# Antibody variants against a Weissella DUF1934 protein

The target was a DUF1934 domain-containing protein from Weissella.

Target sequence: MQPIRKTWSTTISLSTQIKQDDQTEAFDFKELGTLTLTPNAVYLRYTEHQYEVATPVTFKISQIDDILLHRHNDFTDVQLHFSPDQEFQSHYITSQGNIPITVRTNQLTNEITNDHPYGKLAVAYTLLNNHEPIGNYQLTLTIPQ

Starting antibody Fv, with VH and VL each numbered sequentially: VH: QVQLQESGPGLVKPSETLSLTCTVSGFSIVLNNWHWVRQAPGKGLEWLGVIDQFAPNKYNTPFTSRLTISVDTSKNQFSLKLSSVTAADTAVYYCARLFGAYFDHWGQGTLVTVSS VL: EIVLTQSPDFQSVTPKEKVTITCRASQSIGTNLHWYQQKPDQSPKLLIKHASTLQSGIPSRFSGSGSGTDFTLTINSLEAEDAATYYCQQRDGSVLTFGQGTKLEIK

Structure prediction before any mutation:
Amino acid sequence: MQPIRKTWSTTISLSTQIKQDDQTEAFDFKELGTLTLTPNAVYLRYTEHQYEVATPVTFKISQIDDILLHRHNDFTDVQLHFSPDQEFQSHYITSQGNIPITVRTNQLTNEITNDHPYGKLAVAYTLLNNHEPIGNYQLTLTIPQ
Amino acid sequence: QVQLQESGPGLVKPSETLSLTCTVSGFSIVLNNWHWVRQAPGKGLEWLGVIDQFAPNKYNTPFTSRLTISVDTSKNQFSLKLSSVTAADTAVYYCARLFGAYFDHWGQGTLVTVSS
Amino acid sequence: EIVLTQSPDFQSVTPKEKVTITCRASQSIGTNLHWYQQKPDQSPKLLIKHASTLQSGIPSRFSGSGSGTDFTLTINSLEAEDAATYYCQQRDGSVLTFGQGTKLEIK
């Protein structure tokens, strides 16, 4: 018996803020994304365009507080796992080598579920390398109704 | 407190390779966007290139055949190598961090003279 | 490639006066234009980011304006320490470029 799935396209909004020292920079994207509902997850797929580089992005939203983000192109591959109760190990695979990172979720607010496949996902997180913070980030994804 | 410091020989002979290192202190070099910029005596700022760990390295067009920028994450350093130098490569060399679209931190600069 | 052209190349200025420096981009860059000050024998220092946002620690006599192709750096009530070379810089493409610089000297 095949899982029932629904797939459609919508324009999504993504905002990423990078905060270091006393400075904040924001990057905003509006992209056509493809949403797929499965019994166990909401998948959002889109391609991020920045500086003439195209990067496929996948969000997998399994639970209200269990988010996987995968960014992959010819030059880099990274998978970030967000959950408020634990840190996750990952790697940035880059043209200059494999960089081990730890993902620490500082705050997670999510309206997007299988029963409510629209709304806002906001994640505040820290990336660490060798136990040292290397960046603080605020990610906001909006899927319109 | 973030600091960038260039180091390397101040005198390089023509046809040899100019080699500089930027040591970063106060935060991690990882997942940042690192550049080299130079300034010939009495001239303006000239962008040389960038190492970005999430995109291809980019070098300013006149330097694509001679320039290599590399990173050593274990030492929190990134480096410049410029081969086949001439007197035209005499300049103050700066390392800098790009944050978003602007350079928020600069090294103090190091003068490299190309002379026999 | 986006070319940034500054005007004037050089200006002799009097303390307490208002000074205006311009930067013109060869194509529209929105507000992605940043200004730097370089005093003699020093590294550049960020003054203005995103055309008009003053960097932390920079005196309020400095201001920036403009969008698209035409940008202005203004020094209200010039001080002797403002004698320096000023550069504009952009990244609204794949390559970074600087303007050729504007040198200010005190009369």
């Amino acid at each position: 018996m095949q899982p029932i799935r629904k797939t459609w396209s919508t324009t999504i909004s993504l905002s990423t803020q990078i905060k270091q020292d006393d400075q904040t920079e924001a990057f905003d994207f509006k992209e056509l994304g493809t949403l797929t509902l499965t019994p166990n997850a909401v998948y959002l797929r889109y391609t991020e365009h920045q500086y003439e580089v195209a990067t496929p992005v996948t969000f997998k939203i399994s639970q209200i507080d269990d988010i996987l983000l995968h960014r992959h192109n010819d030059f880099t591959d990274v998978q970030l796992h967000f959950s408020p109760d634990q840190e996750f190990q990952s790697h940035y695979i880059t043209s200059q080598g494999n960089i081990p990172i730890t993902v620490r979720t500082n705050q997670l607010t999510n309206e997007i579920t299988n029963d409510h496949p629209y709304g806002k996902l906001a994640v505040a997180y820290t990336l660490l390398n060798n136990h040292e913070p290397i960046g603080n980030y605020q990610l906001t994804l909006t899927i319109p109704q | 407190q973030v600091q960038l410091q260039e180091s390397g020989p101040g005198l390089v002979k023509p046809s040899e390779t100019l080699s500089l290192t930027c040591t970063v202190s106060g935060f991690s070099i990882v997942l940042n966007n690192w550049h080299w910029v130079r300034q010939a005596p009495g001239k303006g700022l000239e962008w040389l290139g960038v190492i970005d760990q999430f995109a291809p390295n980019k070098y300013n067009t006149p330097f694509t055949s001679r320039l290599t920028i590399s990173v050593d994450t274990s030492k929190n350093q990134f480096s410049l190598k410029l081969s086949s130098v001439t007197a035209a490569d005499t300049a103050v060399y700066y390392c800098a961090r790009l944050f978003g679209a602007y350079f928020d931190h600069w090294g103090q600069g190091t003068l490299v003279t190309v002379s026999s | 490639e986006i070319v940034l052209t500054q005007s004037p190349d050089f200006q002799s200025v009097t303390p307490k006066e208002k000074v205006t420096i311009t930067c013109r981009a060869s194509q529209s860059i929105g507000t992605n234009l940043h200004w730097y000050q370089q005093k003699p024998d020093q590294s550049p220092k960020l003054l203005i980011k995103h055309a008009s946002t003053l960097q932390s620690g920079i005196p309020s006599r400095f201001s920036g304006s403009g969008s698209g192709t035409d940008f202005t750096l203004t020094i209200n009530s010039l001080e002797a320490e403002d004698a320096a070379t000023y550069y504009c810089q952009q990244r609204d493409g794949s390559v970074l470029t600087f303007g050729q610089g504007t040198k200010l000297e005190i009369k």

All structures and changes in binding were predicted by computation, and none was confirmed by measurement.

## 1. VH position 54

The first variant changed VH phenylalanine 54, which rested against target Tyr92, to isoleucine. The mutation left the antibody a stronger predicted binder, and this variant became the template. Ile54 kept Tyr92 and also reached target Thr76, although VH Ile51 drew back from target Gln96. The compact, branched side chain probably fitted this surface better than a flat ring.

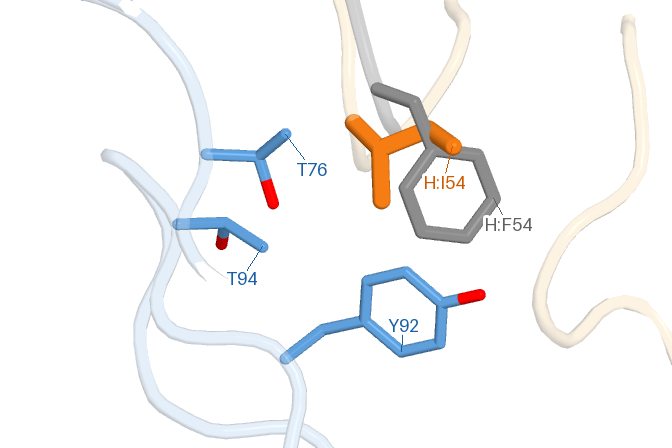
VH phenylalanine 54 (gray) to isoleucine (orange), with target Thr76, Tyr92 and Thr94 in blue. Here and below, any dashes link polar atoms that lie close in one sampled model; the text goes by what most predictions agree on, which may be fewer bonds.

## 2. VH position 54

VH isoleucine 54, in contact with target Thr76 and Tyr92, was changed to threonine. Binding was expected to stay level with the template, which was retained. Thr54 kept both partners, suggesting that branching near the backbone mattered more than a wholly nonpolar surface.

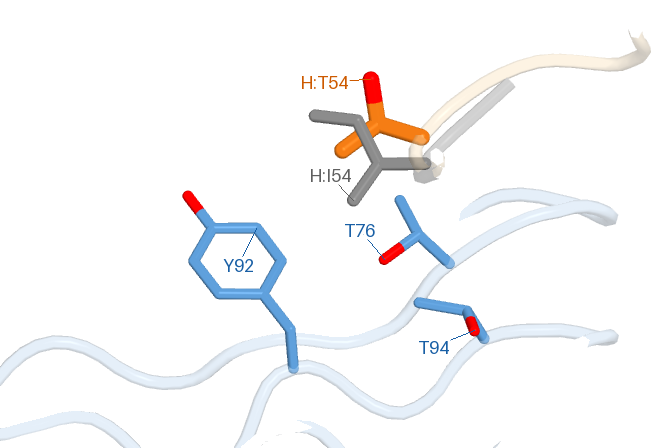
VH isoleucine 54 to threonine, beside target Thr76, Tyr92 and Thr94.

## 3. VH position 99

VH phenylalanine 99 to glutamine replaced a CDR-H3 ring that lay across target Ile18, Gln20, Gln23, Thr24 and Glu25. Predicted association was strongly disfavored relative to the template. No reliable bound structure emerged, but a flexible amide presumably could not cover these strand residues as the ring had.

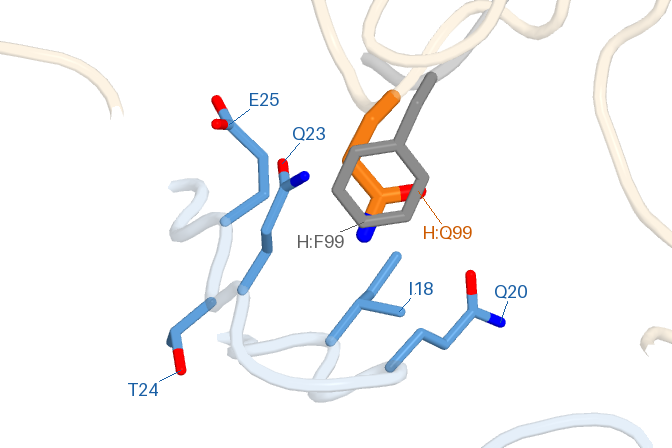
VH phenylalanine 99 to glutamine, with target Ile18, Gln20, Gln23, Thr24 and Glu25.

## 4. VH position 99

VH phenylalanine 99 to threonine removed the same ring from the same patch. Modelled binding appeared greatly diminished, and the antibody again could not be placed with confidence. Both polar replacements pointed to a need for a broad hydrophobic face, and Phe99 stayed.

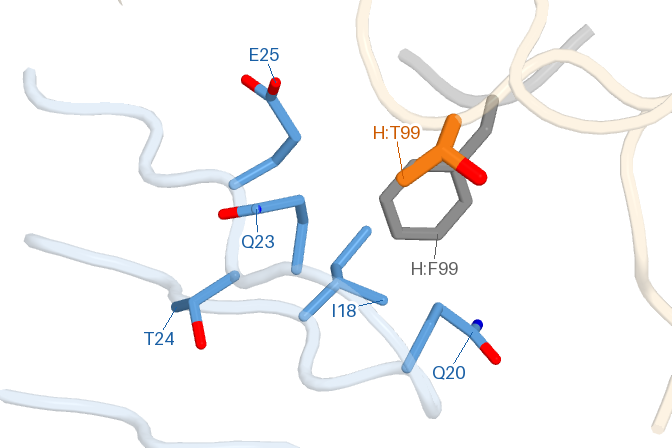
VH phenylalanine 99 to threonine, with target Ile18, Gln20, Gln23, Thr24 and Glu25.

## 5. VH positions 31 and 51

VH leucine 31 to tyrosine was combined with VH isoleucine 51 to serine. Leu31 had sat against target Tyr92 and Ile134, while Ile51 only grazed target Gln96. The pair left a far weaker predicted binder, with no dependable bound structure. Tyrosine may have crowded the interface, or serine may have undermined CDR-H2, but neither was tested alone.

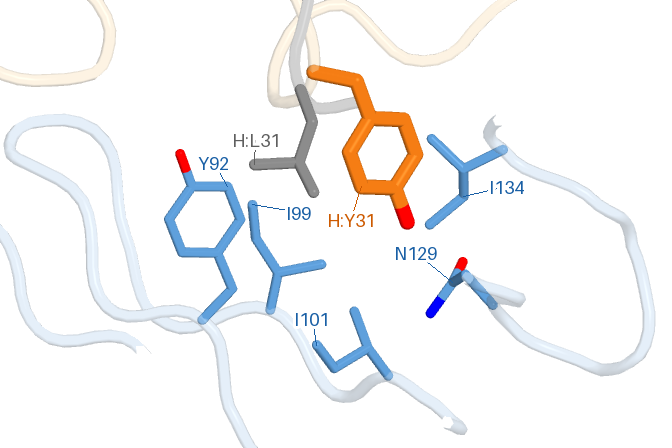
VH leucine 31 to tyrosine, among target Tyr92, Ile99, Ile101, Asn129 and Ile134.

## 6. VH position 32

VH asparagine 32, in marginal contact with target Gln20, was changed to glutamine. Binding was expected to increase, and the mutation joined Ile54 in the template. Gln32 formed a hydrogen bond to the backbone of target Ile134. Its extra methylene probably brought the amide within reach.

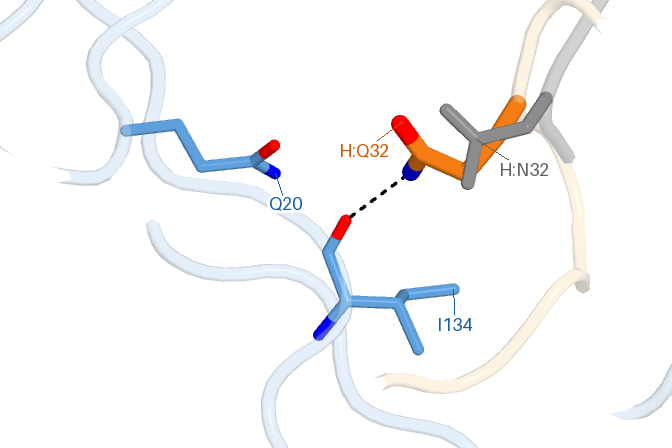
VH asparagine 32 to glutamine, near target Gln20 and Ile134.

## 7. VL position 93

VL glycine 93 to aspartate altered a CDR-L3 residue that brushed target Tyr51. Predicted association was on par with the template, which kept glycine. Asp93 lay near the like charge of target Glu52, and VL Arg91 lost its hydrogen bond to Tyr51. Water around this target loop may have softened both effects.

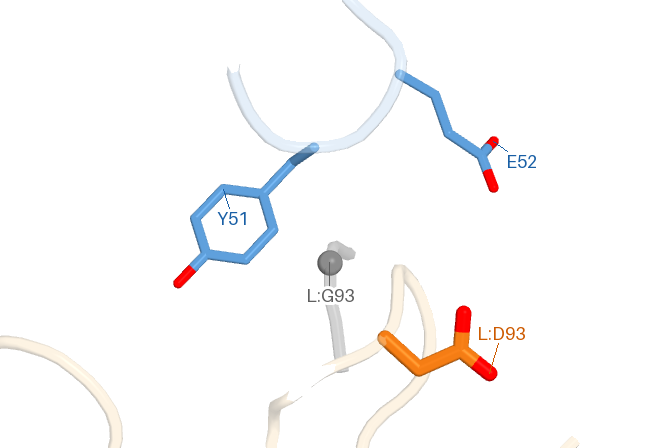
VL glycine 93 to aspartate, beside target Tyr51 and Glu52.

## 8. VL positions 91 and 93

VL arginine 91 to leucine accompanied VL glycine 93 to proline. Arg91 had leaned on target Tyr51 and hydrogen-bonded to it, whereas Gly93 hardly met it. Computed binding appeared unaffected, and neither mutation was kept. Leu91 made no lasting contact, and Pro93 only skimmed target Tyr51 and Glu52. VH Phe27 and Phe99 also lost packing against target Gln20 and Thr24, respectively. These contacts seemed dispensable, unless the mutations offset each other.

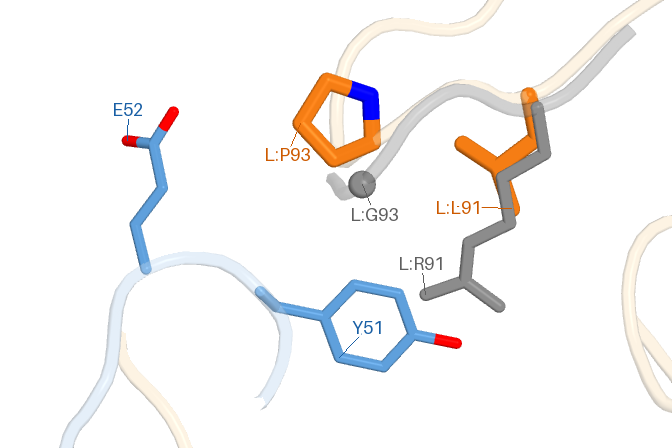
VL arginine 91 to leucine and glycine 93 to proline, with target Tyr51 and Glu52.

## 9. VL position 91

VL arginine 91 to histidine changed this partner of target Tyr51 on its own. It left an equally good predicted binder, and the template stood. His91 had no persistent target contact, supporting the inference that the arginine contributed little.

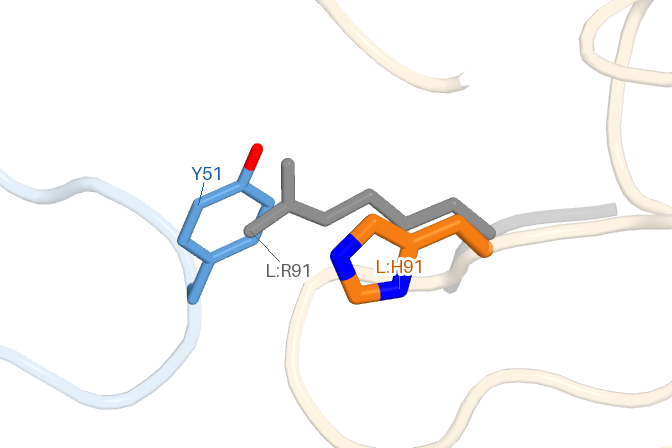
VL arginine 91 to histidine, near target Tyr51.

## 10. VH positions 27 and 56

VH phenylalanine 27 to tyrosine was paired with VH proline 56 to glutamine. Phe27 had touched target Gln20 and Ile134, and Pro56 target Phe75. Binding was expected to decrease relative to the template. Both replacements kept those partners, and Tyr27 added hydrogen bonds to Gln20 and the Ile134 backbone, but VH Gln53 lost target Ile99. Removing proline's constraint on CDR-H2 may have outweighed the new bonds, though the effects were not separated.

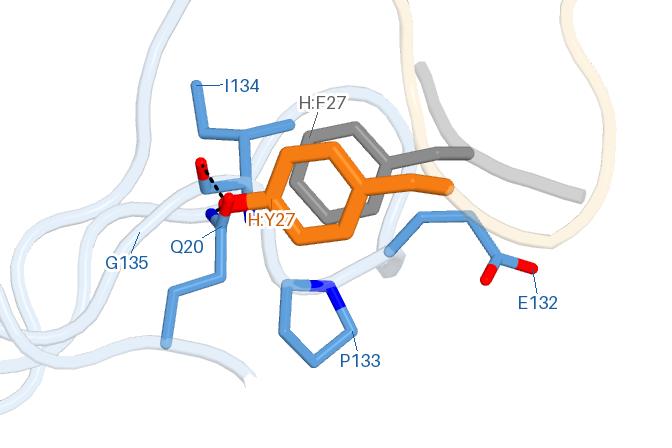
VH phenylalanine 27 to tyrosine, with target Gln20, Glu132, Pro133, Ile134 and Gly135.

## 11. VH position 27

VH phenylalanine 27 to leucine removed the ring beside target Gln20 and Ile134. Modelled association was on par with the template, which kept phenylalanine. Leu27 scarcely reached Gln20, and VH Arg97 lost its salt bridge to target Asp21. Neither ring nor bridge therefore seemed essential.

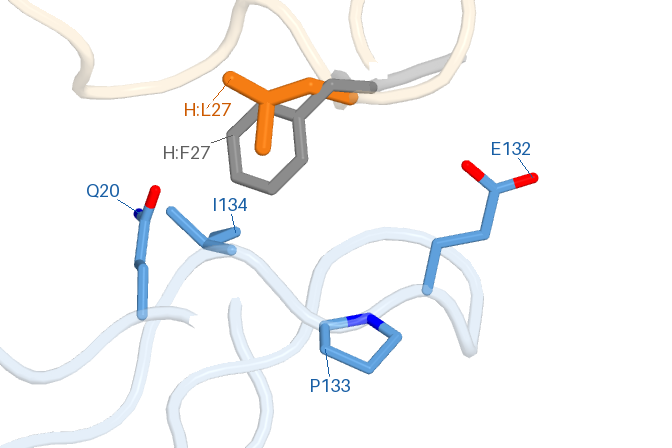
VH phenylalanine 27 to leucine, with target Gln20, Glu132, Pro133 and Ile134.

## 12. VL position 94

VL serine 94, hydrogen-bonded to target Glu52, was changed to histidine. Predicted binding appeared unaffected, and serine was retained. His94 rested on target Tyr51 instead, while VH Leu31 gained target Ile99 and VH Phe99 lost target Thr24. The exchanges were probably minor or balanced.

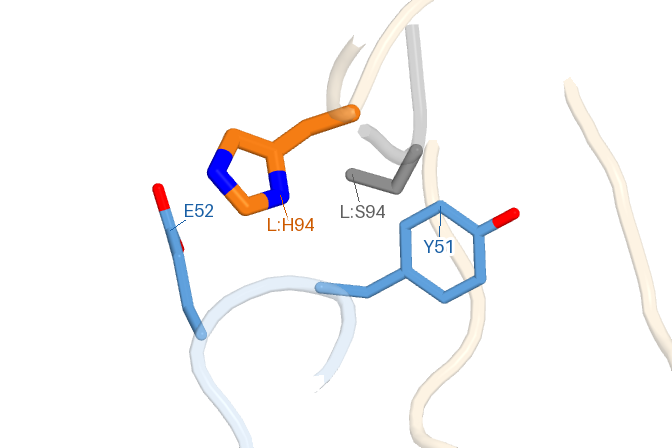
VL serine 94 to histidine, beside target Tyr51 and Glu52.

## 13. VH position 54

VH isoleucine 54 to tyrosine replaced the side chain against target Thr76 and Tyr92. It left a weaker predicted binder than the template. Tyr54 kept only Tyr92. Elsewhere, VH Val30 and Leu31 replaced VH Gln53 on target Ile99, VH Ile51 regained target Gln96, and VL Arg91 lost its hydrogen bond to target Tyr51. Like phenylalanine, tyrosine apparently had the wrong shape to engage Thr76.

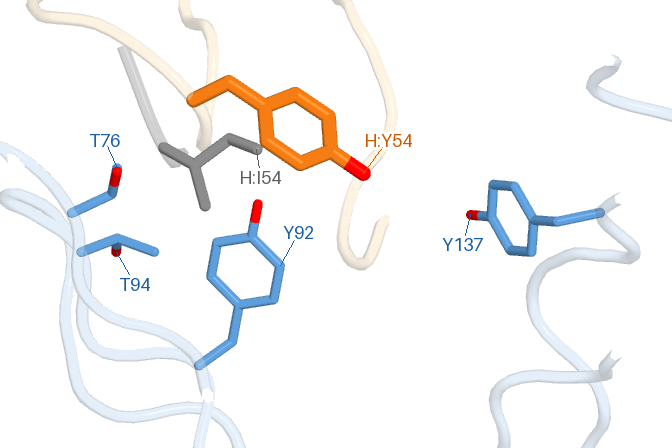
VH isoleucine 54 to tyrosine, among target Thr76, Tyr92, Thr94 and Tyr137.

## 14. VH position 56

VH proline 56, which lay on target Phe75, was changed to leucine. Binding was expected to decrease, so proline stayed. Leu56 still met Phe75, VH Ala55 gained contacts with target Ser95 and Gln96, and VH Val30 replaced VH Gln53 on target Ile99. These contacts did not explain the decline, but a role for proline's rigidity would fit both this result and variant 10.

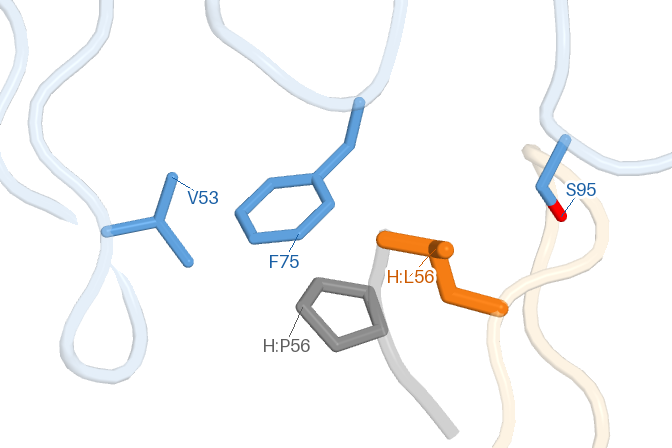
VH proline 56 to leucine, near target Val53, Phe75 and Ser95.

## 15. VH position 97

VH arginine 97 to threonine replaced a residue that hydrogen-bonded to target Gln20 and formed a salt bridge with target Asp21. Predicted association was strongly disfavored relative to the template. Thr97 made no stable target contact, and VH Asp104 lost its hydrogen bond to target Gln23, although VH Leu31 gained target Ile99. Since variant 11 tolerated losing the bridge, the wider polar network probably mattered more.

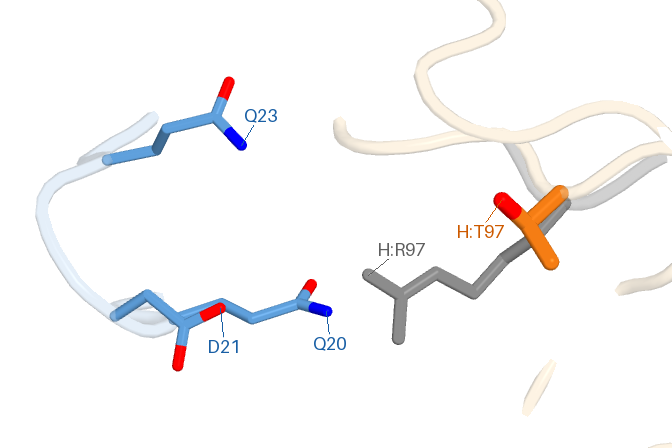
VH arginine 97 to threonine, with target Gln20, Asp21 and Gln23.

## 16. VH positions 53 and 100

VH glutamine 53 to tryptophan was combined with VH glycine 100 to valine. Gln53 had contacted target Ile99, while Gly100 barely reached target Glu25 and Phe27. Modelled binding appeared enhanced, and both mutations entered the template.

Trp53 lay against target Thr94 and Gln96, with backbone hydrogen bonding to target Ser95, and Val100 settled onto Glu25 and Phe27. VH Ile51 and Asp52 also engaged the Ser95 loop. VH Val30 moved from target Asn129 and Ile134 to Ile99, and VH Ile54 lost target Tyr92. Both larger side chains plausibly filled unused space, but neither could be credited alone.

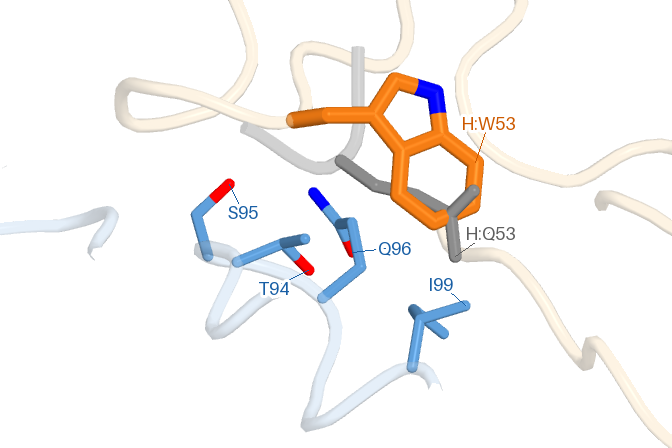
VH glutamine 53 to tryptophan, with target Thr94, Ser95, Gln96 and Ile99.

## What the predictions favored

Variant 16 was the best design, predicted to bind far better than the start. It carried Gln32, Trp53, Ile54 and Val100, all in VH.

Final sequence: VH: QVQLQESGPGLVKPSETLSLTCTVSGFSIVLQNWHWVRQAPGKGLEWLGVIDWIAPNKYNTPFTSRLTISVDTSKNQFSLKLSSVTAADTAVYYCARLFVAYFDHWGQGTLVTVSS VL: EIVLTQSPDFQSVTPKEKVTITCRASQSIGTNLHWYQQKPDQSPKLLIKHASTLQSGIPSRFSGSGSGTDFTLTINSLEAEDAATYYCQQRDGSVLTFGQGTKLEIK

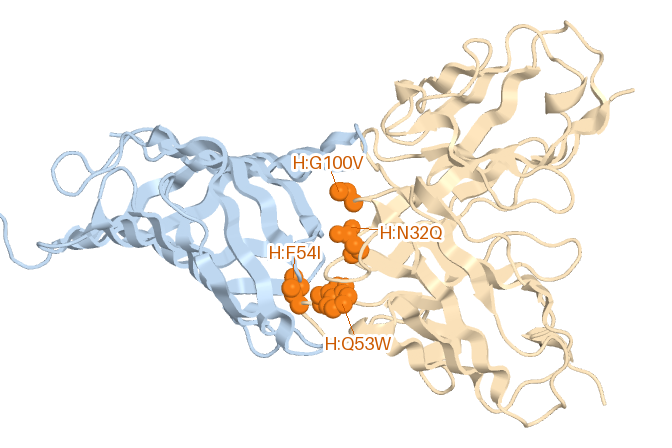
The final complex, with the target pale blue, the antibody pale orange and the mutated side chains as orange spheres.

The predictions favored an interface anchored by CDR-H3, with a broad hydrophobic ring at VH 99 over the target's Ile18 to Glu25 segment and arginine at VH 97 beside target Gln20. They also favored a glutamine at VH 32 that reached the target backbone, a compact branched residue at VH 54 against target Thr76, and proline at VH 56 against target Phe75. Tryptophan at VH 53 and valine at VH 100 were favored as a pair.

The changes to avoid were polar replacements at VH 99, a short side chain at VH 97, aromatic rings at VH 54, loss of VH Pro56, and VH Tyr31 combined with Ser51. Leucine at VH 27 and the mutations tried at VL 91, 93 and 94 made little difference to predicted binding.